Side-chain substitutions in a nanobody against SsrA-binding protein

An exposed phenylalanine sits on a strand of bacterial SsrA-binding protein, among other aromatic side chains and a rim rich in arginine. This surface is the site addressed by a 121-residue nanobody. Every structure and every effect on binding described here comes from computation, not experiment.

Target sequence: MTKEARERDITQNRRAFHEYHILERFEAGLVLTGSEVKSLRDNRVHLKDAYARFFGEELFLVGSHISPYGPASQFGHDPERTRKLLMHRRELDRLRGRVQERGFTLVPLRLYWSKGRAKAELGLGQGKKLHDKRVAIRERMERREMDRAMARGRQRGR

Starting nanobody: QVQLQESGGGLVQPGGSLRLSCAASGFTLSGHLTYWVRQAPEKGLEWVSVITILEGRTYYADSVKGRFTVSRDNAKNTLYLQMNSLKPEDAAQYYCAKEGGLPDLEGFFVRGQGTQVTVSS

Modelled complex:
């Protein structure tokens, strides 16, 4: 057992295991503001509908929700801002190659404390129903359904 | 309430330039992945560029590299697309977009109404 398996969890994304076959797991650092760190110490976070994606050599966590820290809410952060994930270069390059294969999605499985730092465990997941719902929606939207949604302004009745 | 409003389109000659603007409200641009995308007649939606969070790295579609520059003014919460050396194939409706779009929303993008760019001699 690694020490990380016995470290304190912050949150788990239990629906990820229901929605995906998790093929591989990766640890990533998480770039946070001070107010976000305070919120995580109170477990004020959820990963519902969150996922990770690449742009170039950078990996981002999209859709994670870290609630504002209560008494100092005027210092508030955007609770759903996109956050950068950090990984060793070789592992990042290998993961990028894997994610380019069809049908795979990177999903956060849990957040946890390790050596005083917040970490994310990412799962390389294959959707249990052909594609996950968000991948299927995006593919439809990137193709003809976005064109149809855009054309509704030209249709009568709307 | 997330809203995006594009402006700055128009008619330009080949080789000309335009600067598009996108005013954002309801979220902070520097905290989200934000995009320029375009749609030409008889074509699907094509991504053009993205600027990432904070200080923001920029990425471009191959068809526009070297000619287009995306930038962001954080104080005005406004995204820009400087388009130089415009070609007829750049003519399209241009949208700015924010990645989002959860299961009960339209798509993975929140975007504005767009602004039309026309390139003709």
């Amino acid at each position: 057992m690694t020490k990380e398996a016995r470290e304190r969890d912050i949150t788990q994304n239990r629906r990820a295991f229901h929605e995906y076959h998790i093929l591989e797991r990766f640890e990533a650092g998480l770039v946070l503001t001070g107010s976000e760190v305070k919120s995580l110490r109170d477990n004020r976070v959820h990963l519902k509908d969150a996922y990770a994606r690449f742009f170039g050599e950078e990996l981002f966590l999209v859709g994670s929700h870290i609630s504002p820290y209560g008494p100092a809410s005027q210092f508030g952060h955007d609770p759903e801002r996109t956050r950068k994930l950090l990984m060793h270069r070789r592992e990042l390059d290998r993961l990028r190659g894997r994610v380019q294969e069809r049908g795979f999605t990177l999903v956060p499985l849990r957040l946890y404390w390790s050596k005083g730092r917040a970490k994310a465990e990412l799962g390389l997941g294959q959707g249990k129903k052909l594609h996950d719902k968000r991948v299927a929606i995006r593919e439809r939207m990137e193709r003809r359904e976005m064109d149809r949604a855009m054309a509704r302004g030209r249709q009568r009745g709307r | 309430q997330v809203q995006l409003q594009e402006s700055g389109g128009g008619l330009v000659q080949p080789g000309g330039s335009l600067r598009l603007s996108c005013a954002a409200s309801g979220f902070t641009l520097s905290g989200h992945l934000t995009y320029w995308v375009r749609q030409a007649p008889e074509k699907g939606l094509e991504w053009v560029s993205v600027i990432t969070i904070l200080e923001g790295r920029t990425y471009y579609a191959d068809s526009v590299k070297g000619r287009f520059t995306v930038s962001r003014d954080n104080a005005k919460n406004t995204l820009y697309l400087q388009m130089n050396s415009l070609k007829p194939e750049d003519a399209a409706q241009y949208y700015c977009a924010k990645e989002g779009g959860l299961p009960d929303l339209e798509g993975f993008f929140v975007r504005g109404q767009g602004t039309q760019v026309t390139v003709s001699s």

Numbering runs sequentially along each chain, not by an antibody scheme, and residues belong to the nanobody unless marked as the target's. Initially, L33, Y35, V50 and Y59 surround that phenylalanine, target F55, while E99 pairs with target R53. Each mutant is made from the best design so far, the incumbent, and compared with it.

According to the prediction, G107P binds far better than the starting design. The CDR3 glycine has no steady contact, and proline only grazes target Y51 and R143, but the pose shifts and L102 gains a backbone hydrogen bond to target R15. Proline may help by stiffening the loop. This mutant becomes the incumbent.

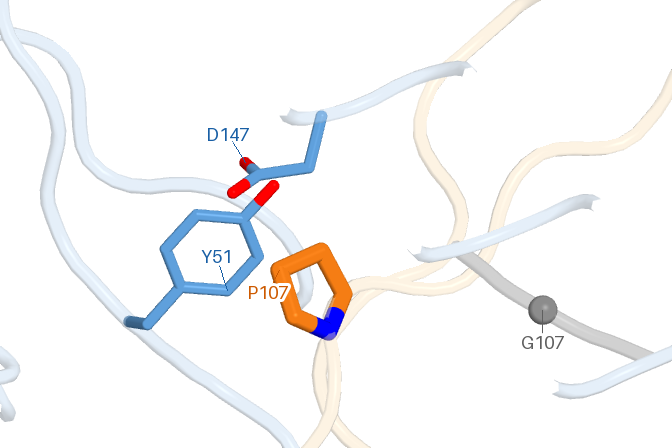
G107P near target Y51 and D147, with the old binder laid onto the new pose (old side chain gray, new orange, target blue). Only one of the repeated predictions is pictured each time, with dashes for its possible hydrogen bonds; the text counts only contacts that most of the models share.

In silico, G31N+D104G improves affinity. In CDR1, asparagine keeps the backbone hydrogen bond to target T82 and adds contact with target R81. In CDR3, glycine replaces an aspartate that only brushes target R15 and V135. Elsewhere, D62 reaches target R156. Either substitution could be responsible, and both are carried forward.

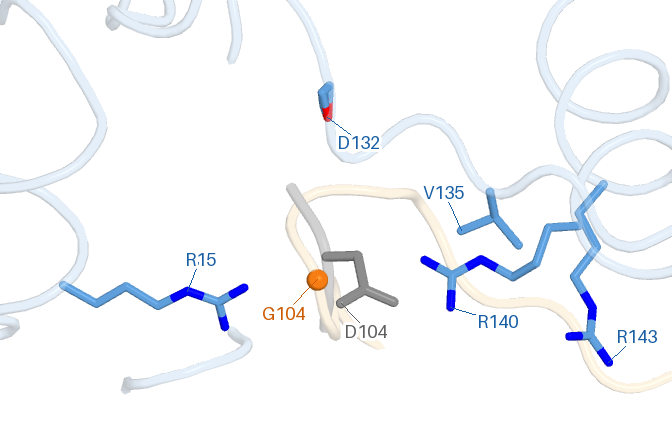
D104G among target R15, D132, V135, R140 and R143.

With L33V+L105G, predicted binding goes down. L33 in CDR1 spans target F55, F60 and T82, whereas the shorter valine reaches only the first. In CDR3, glycine trades leucine's packing against target E19 and Y20 for a backbone hydrogen bond to the latter. Lost nonpolar surface at either position is a plausible cause, and the incumbent stands.

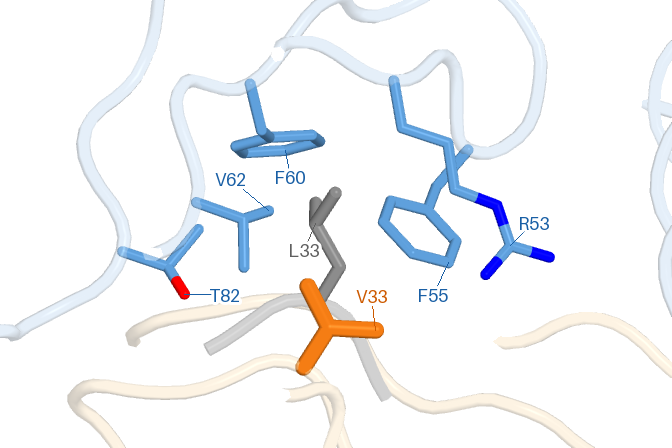
L33V beside target F55, F60 and T82.

The N31T substitution is about neutral for computed affinity. Threonine gives up contact with target R81 but keeps the backbone bond to target T82, and in the shifted pose other contacts come and go. A bond between backbones can survive a change of side chain, which may explain the tolerance. The incumbent retains N31.

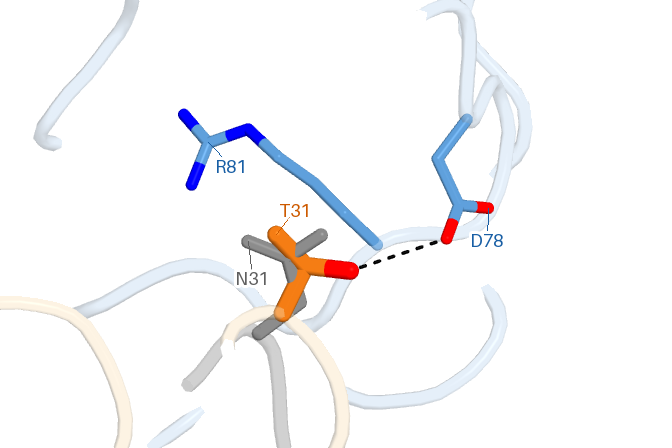
N31T next to target D78 and R81.

On this prediction, Y35F+I53L would make binding much weaker. Without its hydroxyl, the CDR1 ring still meets target F55 but exchanges target M150 for M146. In CDR2, leucine keeps target F60 and T82 while losing target R83. The pose moves, and L102 loses its backbone bond to target D49. Such a cost for conservative changes suggests a close fit at one or both positions.

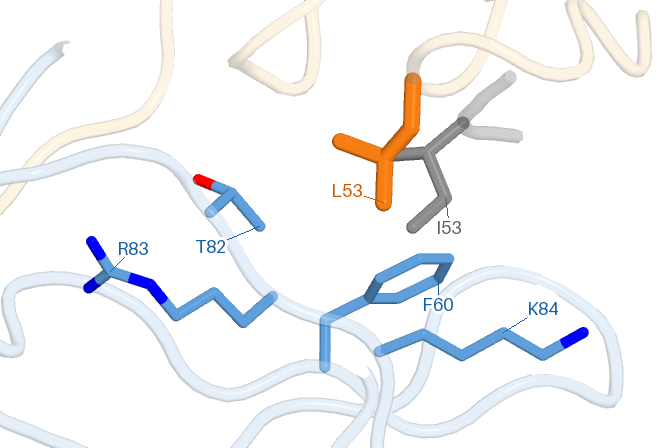
I53L against target F60, T82, R83 and K84.

The prediction has H32N+G104Y binding far worse than the incumbent. H32 in CDR1 hydrogen-bonds to target D78, whereas asparagine merely skims that loop. Tyrosine gains a hydrogen bond to target R134 and contact with target V135, but the nanobody shifts. The lost histidine bond or the added bulk in CDR3 may outweigh these gains.

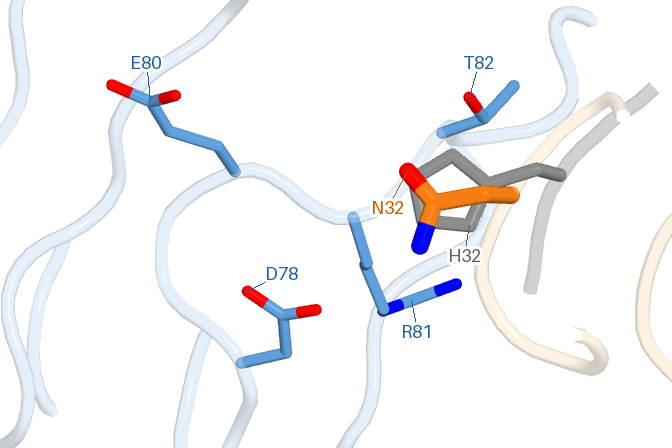
H32N alongside target D78, E80, R81 and T82.

In silico, the affinity of L33Y+L105M declines sharply. No reliable pose emerges, so the new contacts are unknown. Tyrosine may be too large for leucine's place among target F55, F60 and T82, although methionine could also fit poorly against target E19 and Y20.

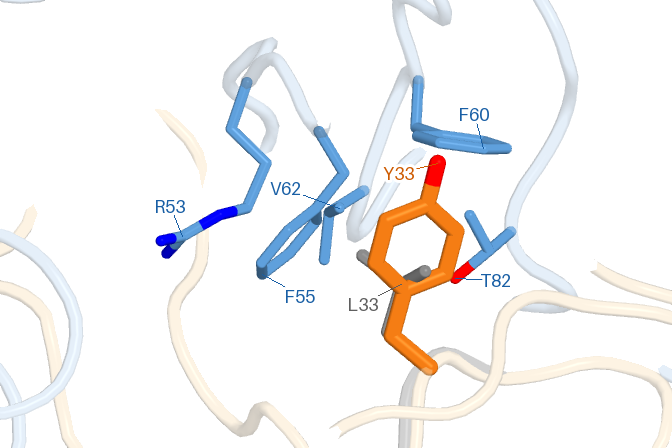
L33Y laid onto the incumbent's pose, near target F55, F60 and T82.

With I53F, modelled binding goes down steeply. Isoleucine nestles against target F60, T82 and R83, while the mutant cannot be placed with confidence. This substitution stands alone, so the penalty is its own; probably the rigid ring overfills a space suited to a branched aliphatic chain.

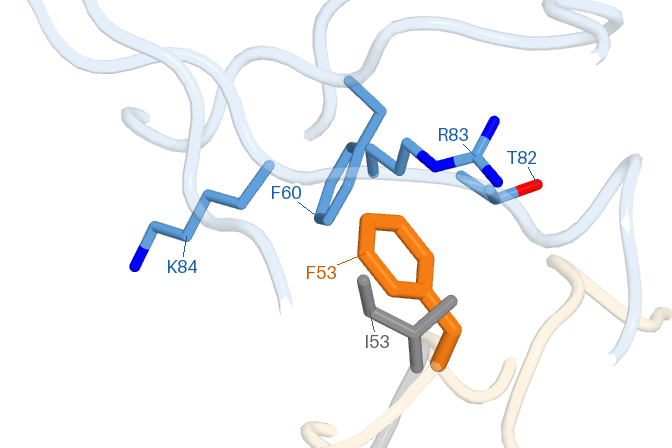
I53F laid onto the incumbent's pose, near target F60, T82, R83 and K84.

The T52I+F109L pair greatly reduces predicted affinity. In the incumbent, T52 in CDR2 touches target F60, and F109 in CDR3 lies along a target helix at R143, M146 and M150. The mutant's placement is uncertain, so contacts cannot show whether enlarging the former or removing the latter's ring matters more.

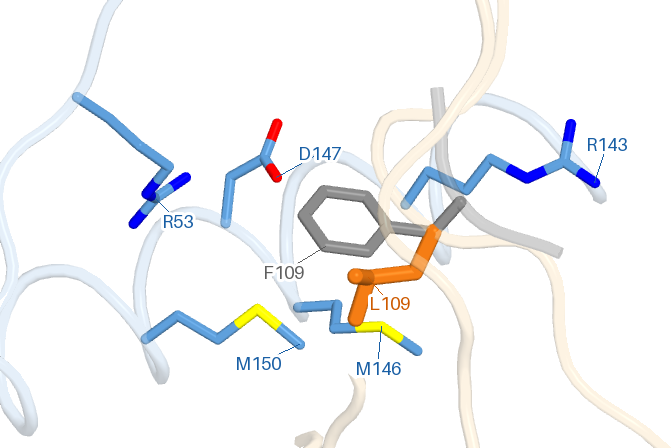
F109L laid onto the incumbent's pose, near target R143, M146 and M150.

On this prediction, L33H+G104R would make binding weaker. Histidine retains leucine's neighbors, target F55, F60 and T82, and arginine, like glycine, only grazes target R15. The pose shifts, however, separating T52 from target F60. A polar ring may suit this oily patch less well, though the arginine could also contribute.

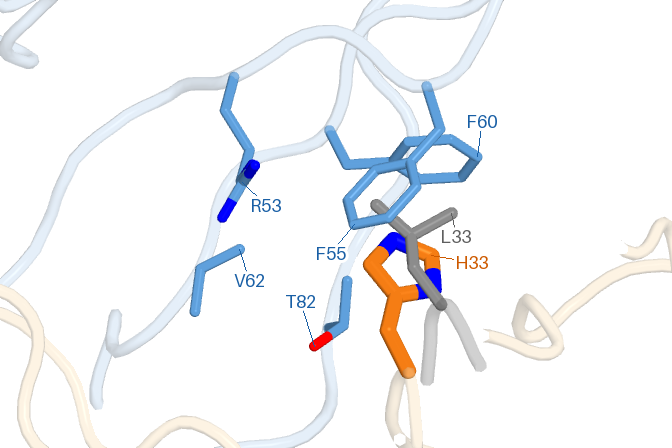
L33H among target F55, F60 and T82.

According to the prediction, L105V+F109H binds far worse than the incumbent. Neither new side chain holds a steady contact, so position 105 releases target E19 and Y20, and position 109 releases the target helix. Framework residues V37 and W47 also lose target M146 and M150, respectively. CDR3 apparently needs hydrophobic bulk at one or both positions.

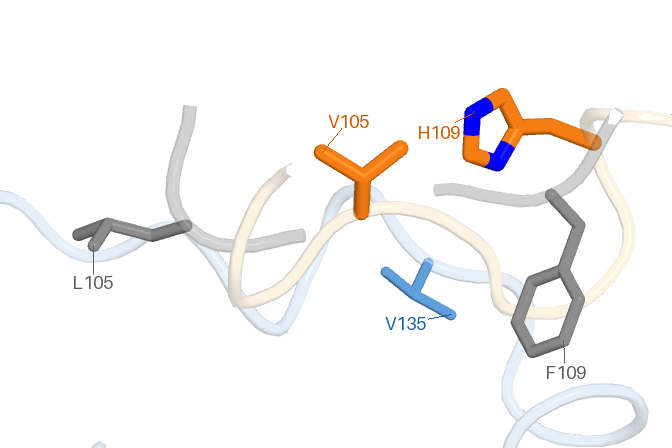
L105V+F109H with target V135, the old binder laid onto the new pose.

In silico, F109R shows a large decline in affinity. Arginine leaves the target helix and forms a salt bridge with target D49, while L33 loses target F60 and Y35 loses target F55. The new charge pair seems a poor replacement for an aromatic ring resting on methionines.

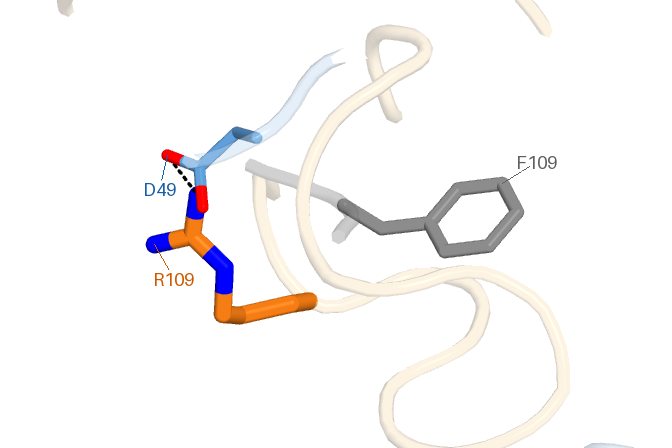
F109R with target D49, the old binder laid onto the new pose.

With E99M, computed binding falls a long way. This CDR3 glutamate makes a hydrogen bond to target Y51 and a salt bridge to target R53. Methionine preserves the packing and even reaches target F55, but makes neither polar interaction. The carboxylate, more than the space it fills, appears to be what counts.

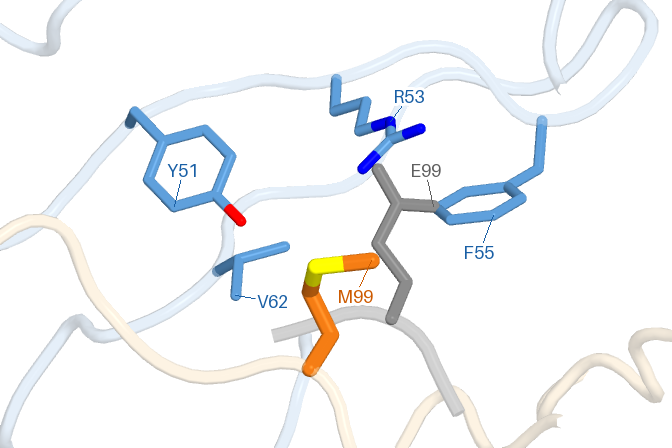
E99M facing target Y51, R53, F55 and V62.

The N31Y substitution is roughly neutral for predicted affinity. Tyrosine keeps the contact with target R81 and the backbone bond to target T82, and also leans on target D78. The extra contact brings no evident benefit, consistent with a permissive position, and the incumbent is unchanged.

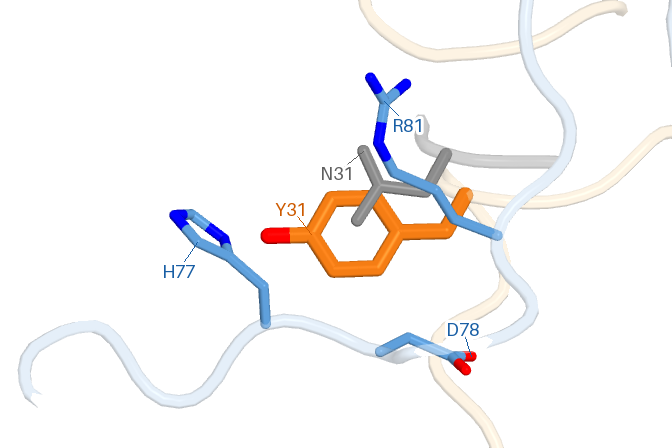
N31Y beside target H77, D78 and R81.

On this prediction, L33D+L102E would make binding much weaker. There is no trustworthy pose to inspect. Aspartate would put a charge against target F55 and F60, while glutamate would replace a CDR3 leucine that rests on target Y51 and bonds to the backbone of acidic target D49. Charge burial and repulsion are both plausible costs.

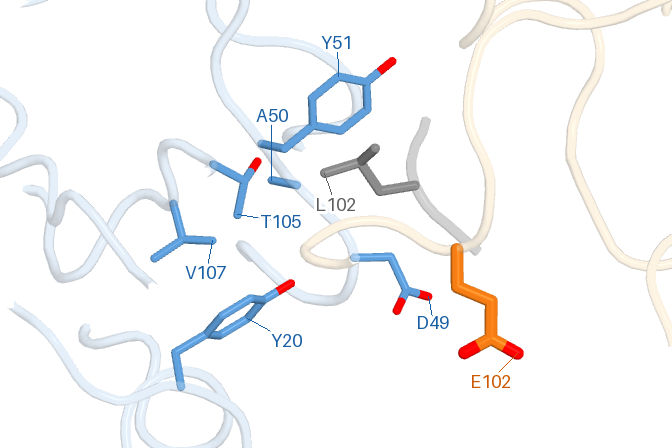
L102E near target Y20, D49, A50 and Y51.

According to the prediction, N31T+P103R binds better than the incumbent. Threonine again keeps the backbone bond to target T82. In CDR3, proline lightly touches target R15 and D49, whereas arginine finds no steady partner. Since N31T alone is about neutral, the gain probably comes from P103R, alone or in combination. Its contacts do not explain why, though the pose does shift. Both substitutions are kept.

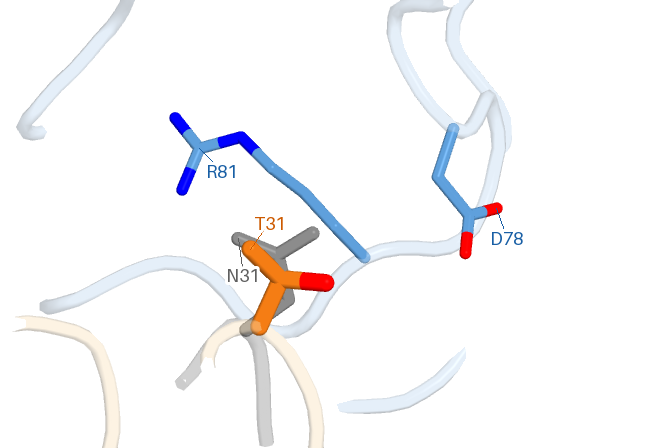
N31T in the double mutant, with target D78 and R81.

The best design is therefore G31T+P103R+D104G+G107P relative to the start. It is predicted to bind far better than the starting nanobody, and its interface is modelled with confidence.

Final sequence: QVQLQESGGGLVQPGGSLRLSCAASGFTLSTHLTYWVRQAPEKGLEWVSVITILEGRTYYADSVKGRFTVSRDNAKNTLYLQMNSLKPEDAAQYYCAKEGGLRGLEPFFVRGQGTQVTVSS

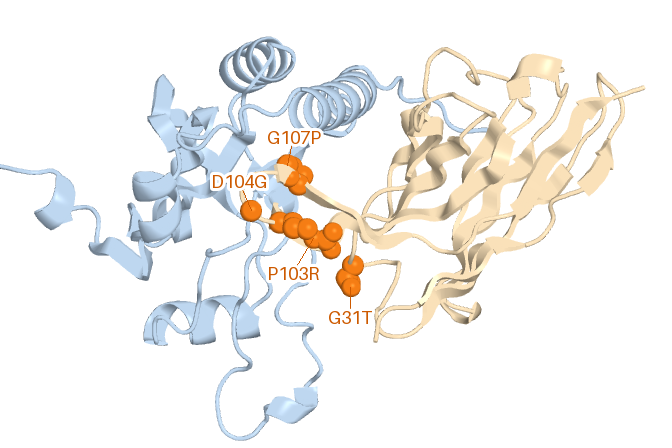
The final complex, with the target pale blue, the nanobody pale orange and side chains that differ from the start as orange spheres.

The predictions favor a binder that covers target F55 and F60 with closely fitted nonpolar side chains, notably L33 and I53, accompanied by Y35. They favor a carboxylate at 99 for target Y51 and R53, and phenylalanine at 109 against the target helix around M146, which framework V37 and W47 also contact. Around this core, H32 bonds to target D78, and L102 and L105 cover target Y51 and Y20, although these positions, like 33 and 35, are tested only in pairs. Proline is preferred at 107, perhaps for loop shape, with arginine at 103 and glycine at 104 nearby. Position 31 bonds through its backbone and accepts asparagine, threonine or tyrosine. The changes to avoid are phenylalanine at 53, loss of the carboxylate at 99, arginine at 109 and, more tentatively, anything smaller, bulkier or more polar than leucine at 33.